# Binder notes: a minibinder on a fish C-type lectin domain

The binder covers a strand-rich face of its target, a C-type lectin domain-containing protein from Percomorphaceae (a large group of fishes). Much of this surface comes from the start of the target chain, which offers backbone for strand pairing and a run of basic side chains. Beside it lie a greasy patch, rich in methionine and aromatic residues, and a short helical edge with an exposed lysine. All structures and binding effects described here are computed estimates that still need to be confirmed by experiment.

Target sequence: RGTWRTKSCRGFGVNSPEVMMFCPAGWLMFDSSCYEFSNWTRSWDDSRIECRKSGADLVIINSPKEQEFLYKMFKHNSWMGLSDRDSERNWKWVDGSPVSVKYWRDNQPDNGGGNSKYGEEDCGAFEVLENKDKNWNDLNCDQQQHWICEKRALVFNEK

Starting binder, 82 residues: GKIEERTFSVDGEDYKAIIEFDDEDPDDVLVKVYLKDDDNEDEPLGSLYTTPDEDAEEAPIPVLFLDKGKLIKLEVELEKEQ

Co-folded model of the target and the binder:
Amino acid sequence: RGTWRTKSCRGFGVNSPEVMMFCPAGWLMFDSSCYEFSNWTRSWDDSRIECRKSGADLVIINSPKEQEFLYKMFKHNSWMGLSDRDSERNWKWVDGSPVSVKYWRDNQPDNGGGNSKYGEEDCGAFEVLENKDKNWNDLNCDQQQHWICEKRALVFNEK
Amino acid sequence: GKIEERTFSVDGEDYKAIIEFDDEDPDDVLVKVYLKDDDNEDEPLGSLYTTPDEDAEEAPIPVLFLDKGKLIKLEVELEKEQ
């Protein structure tokens, strides 16, 4: 019903002692994290290396709101920080946290079911599909995909 | 969705803010900040995606960014349309 409009925009040099969160140029802030969407493609491992060069890791999706945000913002099939390479069918995020929400497309993950290259589909990708709640797929980790990095926003807590 | 552009200045440097409102989720807003004459839309100095409280009448949206080693805060004040 009611829609938003911009009333004013004002900029200030920061001199406040309050807690403020910050993301570097080229990164998008959402819910206390910074996200970067790659302009290039790489394997899962090389994508992870790129994220870690920036103090980040491949994106971890922990909530429905995060899933919706990423779905609205991403432009290309992208690696996320999800793999089962330590143990088949035991999917883990790159930080070791458990998979608390799941948005696999139908019949996924299948770990290469019916594929002559079984065992080469061990990494998770966030795909451009019509259903925002079913767009995760497991793919061969050597495939070239875009990627999404995530790191926590810097907390500025001036003393 | 609706896209608005505003300019602002800090210490003699001019910037622009692009404010994008979502068509499907009317309380979702994306704010991006650039140098006023920057042609590279893919590299904002700072950006924030957020969802103001749908029950609020006004919403302050802070975006922090660095330019030339200075930390700058953009405050975008949103208000509900009548």

In the starting model, binder strand 6 pairs backbone to backbone with the target between T3 and V14, and strand 4 does the same with M29. Binder L64, L66 and L71 cover target M20 and F22. Binder D22, D25 and D28 form salt bridges with target K72, while binder E58 and E79 do so with target K7 and R5. This design is the first incumbent. Each candidate is compared with the incumbent of the moment.

## 1. E4D

E4D is likely a wash, and the incumbent keeps E4. The residue sits on binder strand 1, where the glutamate side chain hydrogen-bonds to both the backbone and the side chain of target T6. The shorter aspartate keeps the side-chain bond and rests against T6, but loses the bond to its backbone. Binder L78 also loses its contact with T6. Keeping the acid may preserve enough of the polar interaction to offset the loss.

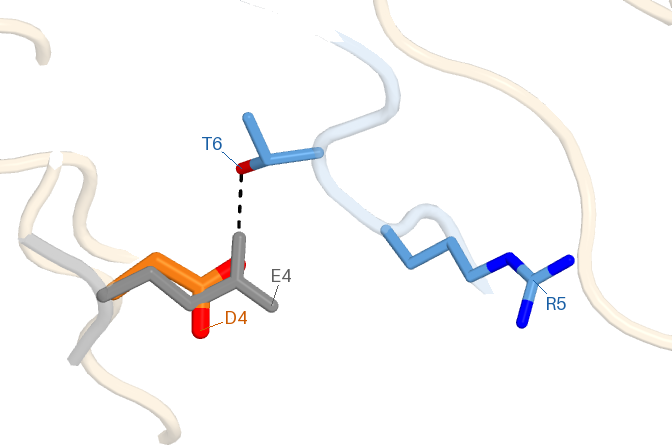
Close-up of E4D, with the old side chain in gray, the new one in orange and target residues R5 and T6 in blue. In every panel, a dashed line is a polar contact in that particular model; the description keeps to bonds found in a majority of the models.

## 2. L48S

Leucine to serine on strand 4, L48S in the binder — predicted to weaken binding to the target. The incumbent keeps L48. The leucine sits against target M29; the serine makes only marginal contact with L28 and M29. A small polar side chain is probably a poor substitute for a greasy one beside these two hydrophobic residues.

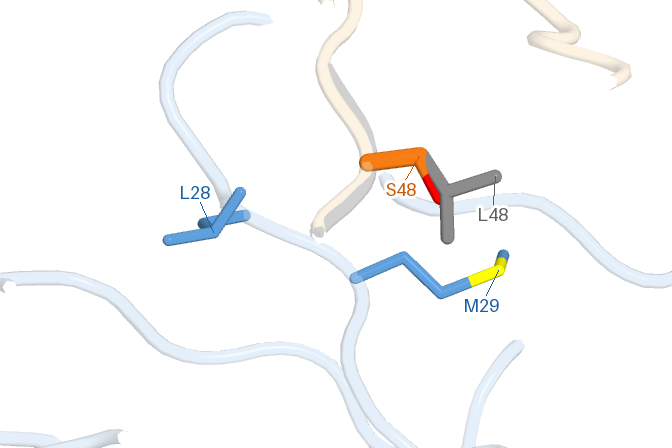
Close-up of L48S with target residues L28 and M29.

## 3. N40D/Y49F

If this binder is edited by N40D/Y49F, it is predicted to bind the target more strongly. Both replacements are carried forward. Residue 40, in a loop, has no steady target contact before or after. On strand 4, Y49 lies against target F30, F69 and M73 and hydrogen-bonds to K72. F49 gives up that bond but keeps the three hydrophobic contacts, adds one with K72, and retains the backbone pairing with M29. Elsewhere, binder E43 gains contact with G26 and E81 loses a hydrogen bond to T3. Phenylalanine plausibly suits this largely greasy patch, but the two replacements were not tested apart, so neither can claim the gain.

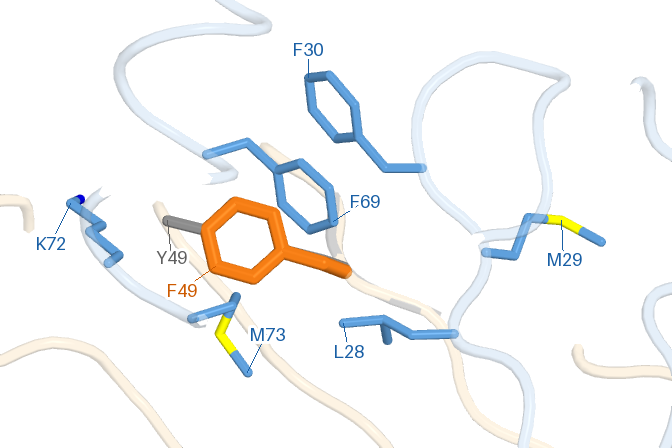
Close-up of Y49F with target residues L28, M29, F30, F69, K72 and M73.

## 4. S47A

S47A is likely an improvement, and A47 joins the incumbent. On strand 4, the serine side chain hydrogen-bonds to the backbone of target W27. Alanine cannot, but it settles against L28, and the backbone pairing with M29 survives. Binder D22 and K80 gain contacts with target K72 and G2, while E43 loses G26. A plausible reason is that a small nonpolar side chain is better matched to L28 than a hydroxyl is.

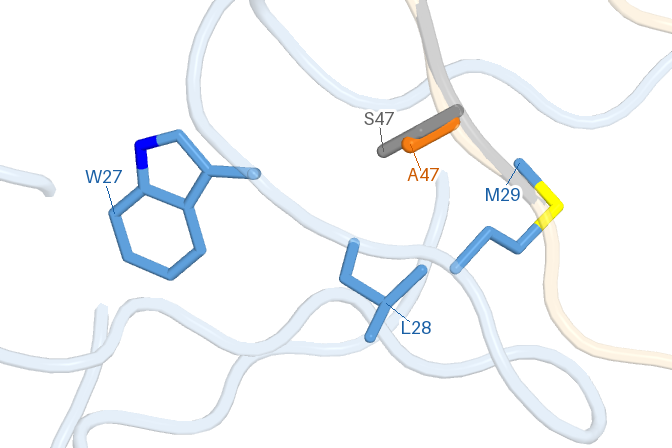
Close-up of S47A with target residues W27, L28 and M29.

## 5. K2E/L64K

A charge swap on strand 1 plus a new lysine on strand 5, K2E/L64K in the binder — predicted to leave binding to the target as is. Neither replacement is kept. K2 hydrogen-bonds to the backbone of target W4, and E2 has no steady contact. L64 covers M20 and F22, whereas K64 holds only M20. In partial compensation, binder L71 reaches M20 and K80 reaches T3. The contacts do not show how the two replacements contribute separately.

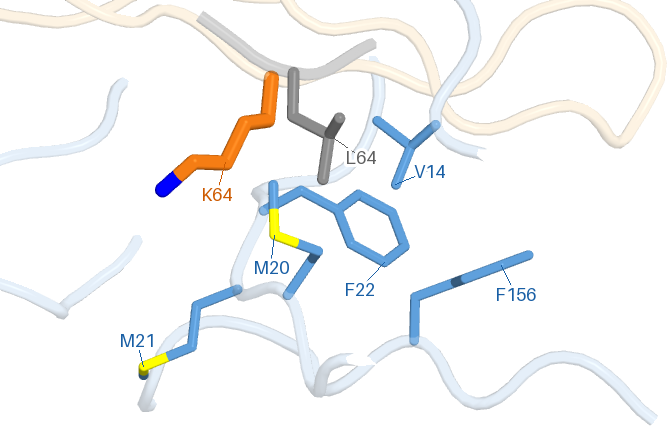
Close-up of L64K with target residues V14, M20, M21, F22 and F156.

## 6. E77S

If this binder is edited by E77S, it is expected to bind the target just as strongly. The incumbent keeps E77. This strand 6 residue pairs through its backbone with target K7 and S8, and its glutamate side chain also lies along K7. Serine loses the side-chain contact but not the pairing. The unchanged backbone bonds may matter more here than the acid.

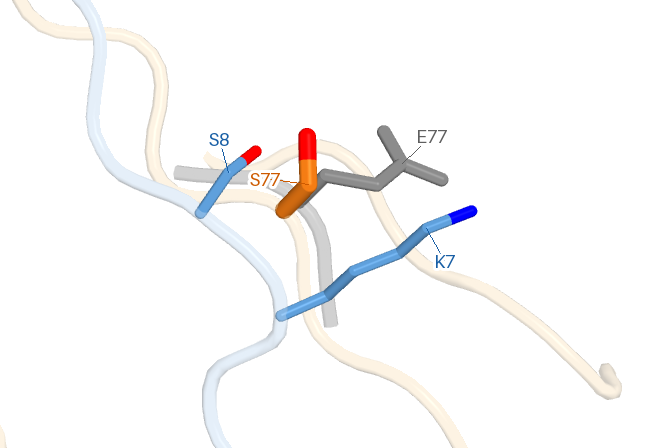
Close-up of E77S with target residues K7 and S8.

## 7. L45T

L45T is likely a wash, so L45 stays. At this strand 4 position the leucine only grazes target P24 and A25, and the threonine does much the same, adding a glancing contact with C23. Around it, binder E43 regains G26 and L71 gains M20, while L64 loses F22. With so little contact to begin with, the side chain probably has little influence.

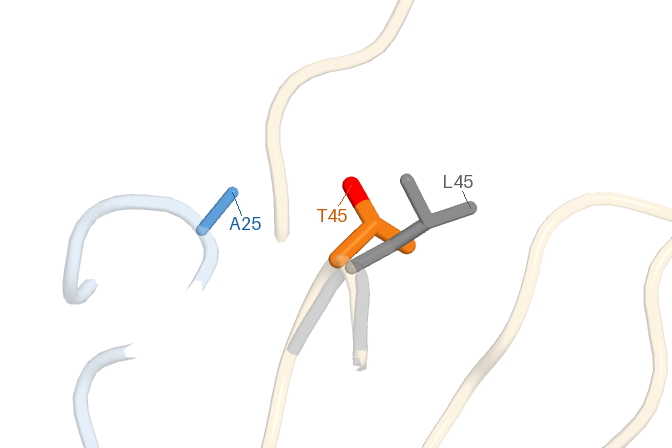
Close-up of L45T with target residue A25.

## 8. D22N

A loop acid made neutral, D22N in the binder — predicted to leave binding to the target as is. The incumbent keeps D22. The aspartate forms a salt bridge with target K72 and lies against it; the asparagine has no steady contact. Binder F49 also loses K72, and L64 loses F22. Binder D25 and D28 still supply negative charge to K72, which may be why one acid can be spared.

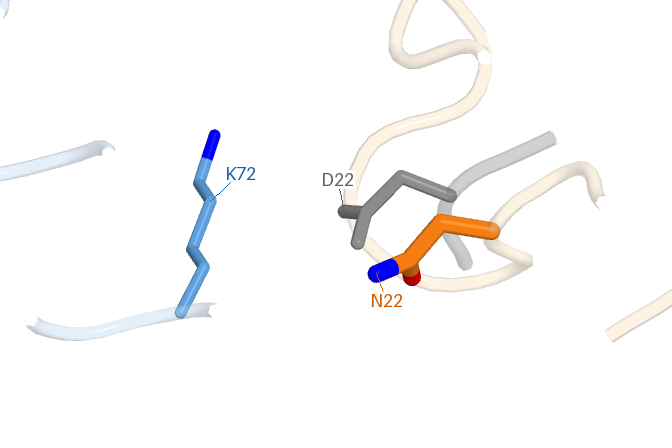
Close-up of D22N with target residue K72.

## 9. R6A/E58Y

If this binder is edited by R6A/E58Y, it is predicted to bind the target just as strongly. Neither replacement is adopted. On strand 1, R6 hydrogen-bonds to the backbone of target T6 and lies over T6 and C9; A6 keeps only C9. On strand 5, E58 has a salt bridge with K7, while Y58 makes slight contact with W4 and K7. Such losses might have been expected to cost something, so the contacts do not explain the result.

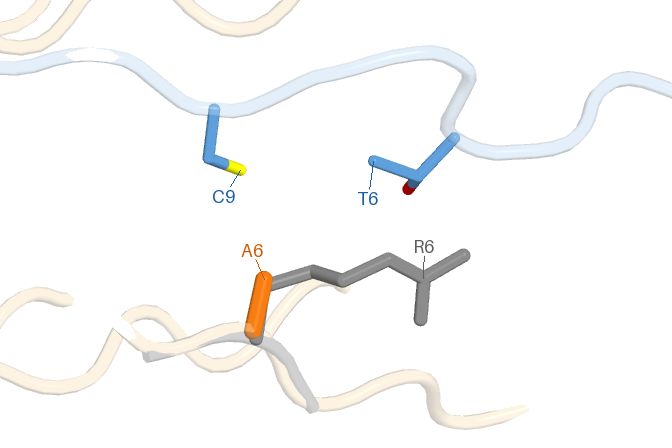
Close-up of R6A with target residues T6 and C9.

## 10. L64G

L64G is likely an improvement, and G64 enters the incumbent. The strand 5 leucine covers target M20 and F22. Glycine, with no side chain to speak of, only skims M20, M21 and F22. Meanwhile binder L71 moves onto M20 and E43 onto A25. The contact from L71 may make a large side chain at 64 unnecessary, though that does not fully explain a gain.

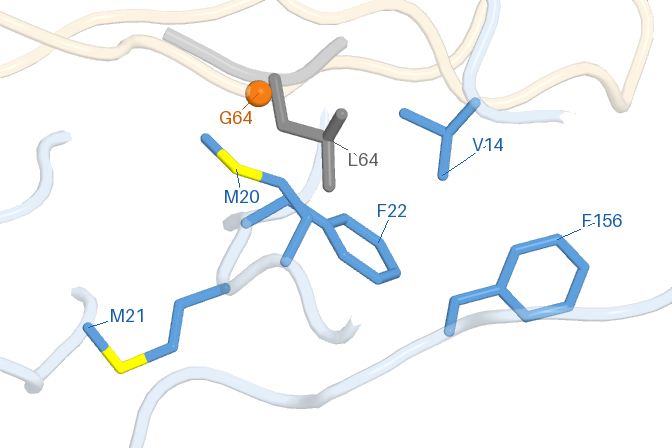
Close-up of L64G with target residues V14, M20, M21, F22 and F156.

## 11. K73E

A reversed charge on strand 6, K73E in the binder — predicted to leave binding to the target as is. K73 is retained. The lysine forms a salt bridge with target E18, lies against M20 and pairs through its backbone with F12. Glutamate loses the salt bridge, as expected when acid meets acid, but keeps the other two contacts. Those may be enough to hold the strand in place.

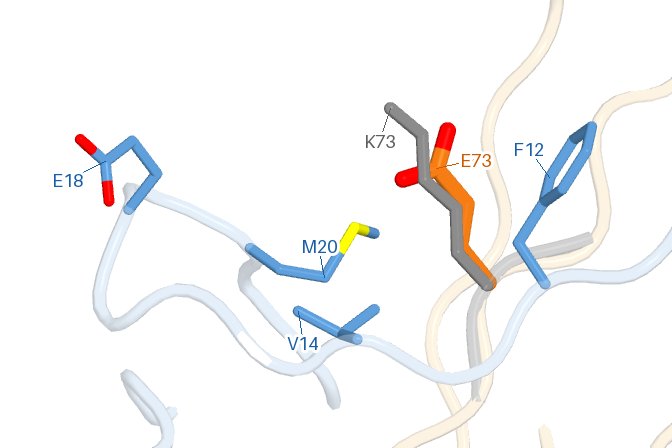
Close-up of K73E with target residues F12, V14, E18 and M20.

## 12. K80I

If this binder is edited by K80I, it is expected to bind the target just as strongly. The incumbent keeps K80. Near the end of strand 6, the lysine touches target G2, T3 and W4; isoleucine touches R1, G2 and W4. Both side chains have a greasy portion that can rest on W4, which may be why they are interchangeable.

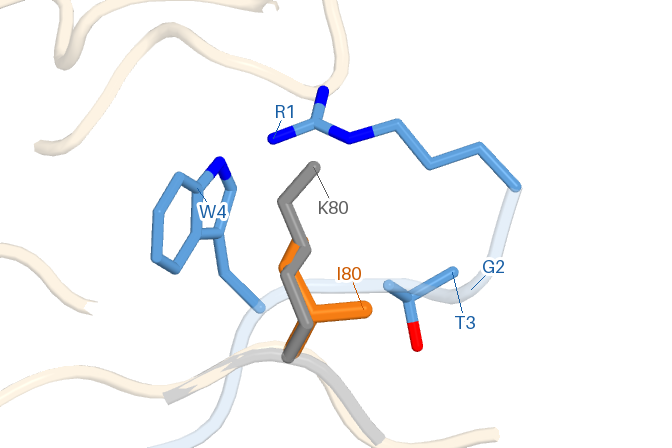
Close-up of K80I with target residues R1, G2, T3 and W4.

## 13. L74F/L78F

L74F/L78F is likely a setback, and both leucines stay. On strand 6, L74 sits against target C9, while F74 only brushes R10, G11 and F12. F78 keeps the contacts L78 makes with W4 and T6. Binder F8 and I19 pick up new contacts, but D22 loses its packing against K72, E43 loses A25, and P44 loses its backbone bond with G26. The larger rings may fit poorly, but the pair does not show which one is responsible.

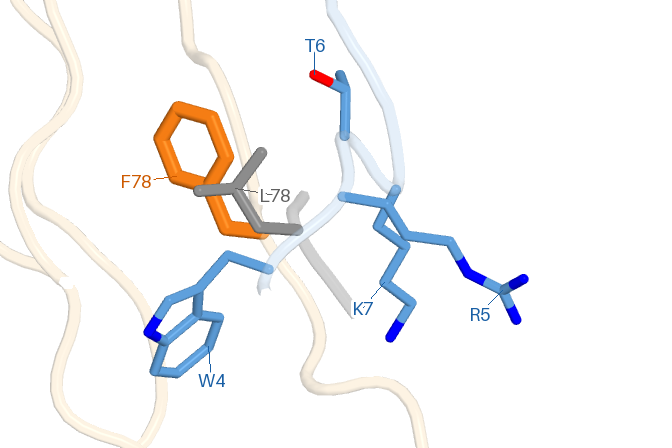
Close-up of L78F with target residues W4, R5, T6 and K7.

## 14. G64V

A side chain restored on strand 5, G64V in the binder — predicted to leave binding to the target as is. G64 remains. Valine recovers the contacts with target M20 and F22 that glycine lacks. At the same time, binder K73 loses its salt bridge with E18, and D22 loses its packing against K72. The gains and losses may simply cancel.

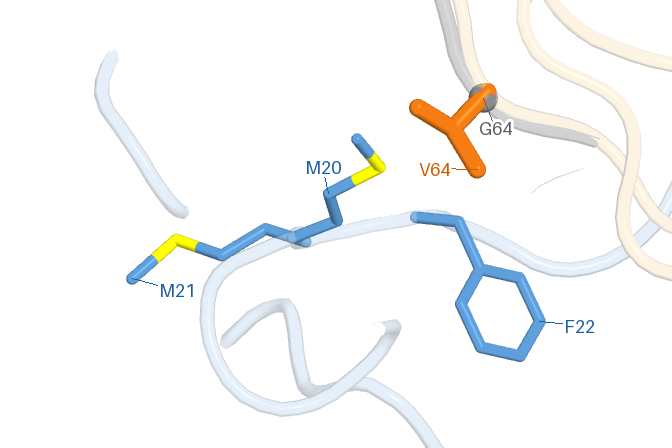
Close-up of G64V with target residues M20, M21 and F22.

## 15. E58I

If this binder is edited by E58I, it is predicted to bind the target just as strongly. The incumbent keeps E58. The strand 5 glutamate has a salt bridge with target K7; isoleucine cannot form one and makes only light contact with W4 and K7. Binder E75 also loses F12. The salt bridge probably contributes little overall.

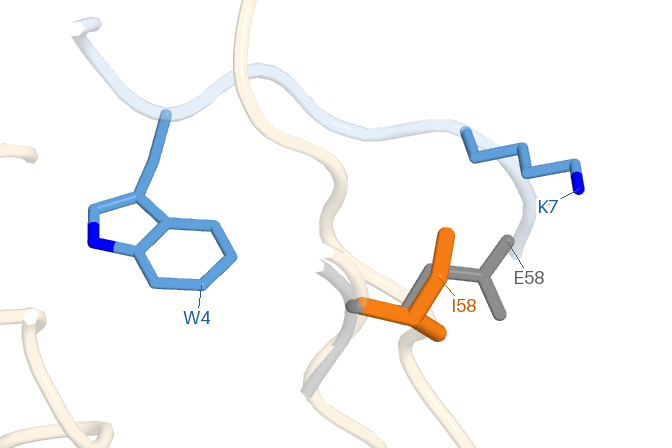
Close-up of E58I with target residues W4 and K7.

## 16. E79Q

E79Q is likely a wash, and E79 stays. This strand 6 glutamate forms a salt bridge with target R5, lies against R5 and K7, and pairs through its backbone with R5. Glutamine loses the charge but gains a side-chain hydrogen bond to R5, keeping the backbone pairing and the contact with K7. That new polar contact may offset the lost salt bridge.

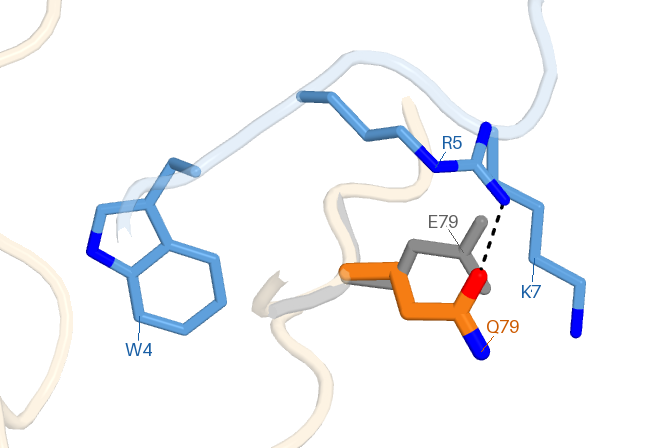
Close-up of E79Q with target residues W4, R5 and K7.

## The overall best

The best design is the one from candidate 10: the starting binder with N40D, Y49F, S47A and L64G. It is predicted to bind far better than the start.

Final binder: GKIEERTFSVDGEDYKAIIEFDDEDPDDVLVKVYLKDDDDEDEPLGALFTTPDEDAEEAPIPVGFLDKGKLIKLEVELEKEQ

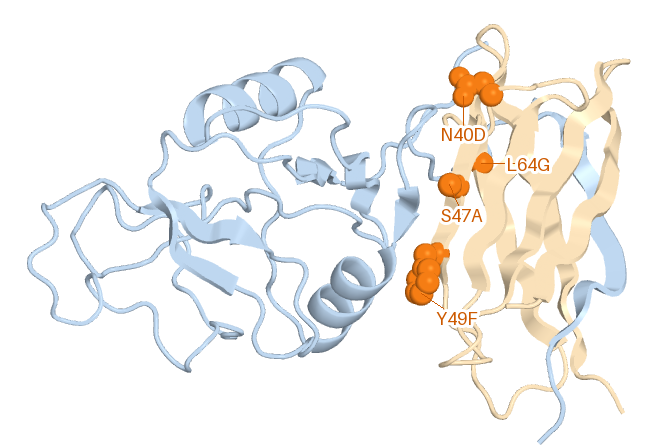
The whole final complex, with the target in pale blue, the binder in pale orange and the side chains that differ from the start as orange spheres.

## What this target wants from a binder

The predictions favor a binder whose strand 6 pairs along the target's first strand and whose strand 4 pairs with M29. On strand 4, they favor side chains that suit a greasy surface: leucine at 48, a small alanine at 47 beside L28, and probably phenylalanine at 49 against F30, F69 and M73, although that last change was tested only together with N40D. Serine at 48 is best avoided.

At position 64, glycine is favored over leucine, but valine is predicted to do as well as glycine, so the lesson is not that the site must be empty. L71 remains the natural cover for M20 and F22. On strand 6, leucines at 74 and 78 are the safer choice, since phenylalanine at both is predicted to hurt.

Acids facing K72, K7 and R5 make chemical sense, yet single replacements at 22, 58, 77 and 79 are predicted to change little. Individual charges therefore look tolerant of change, which does not mean that all of them could be removed at once.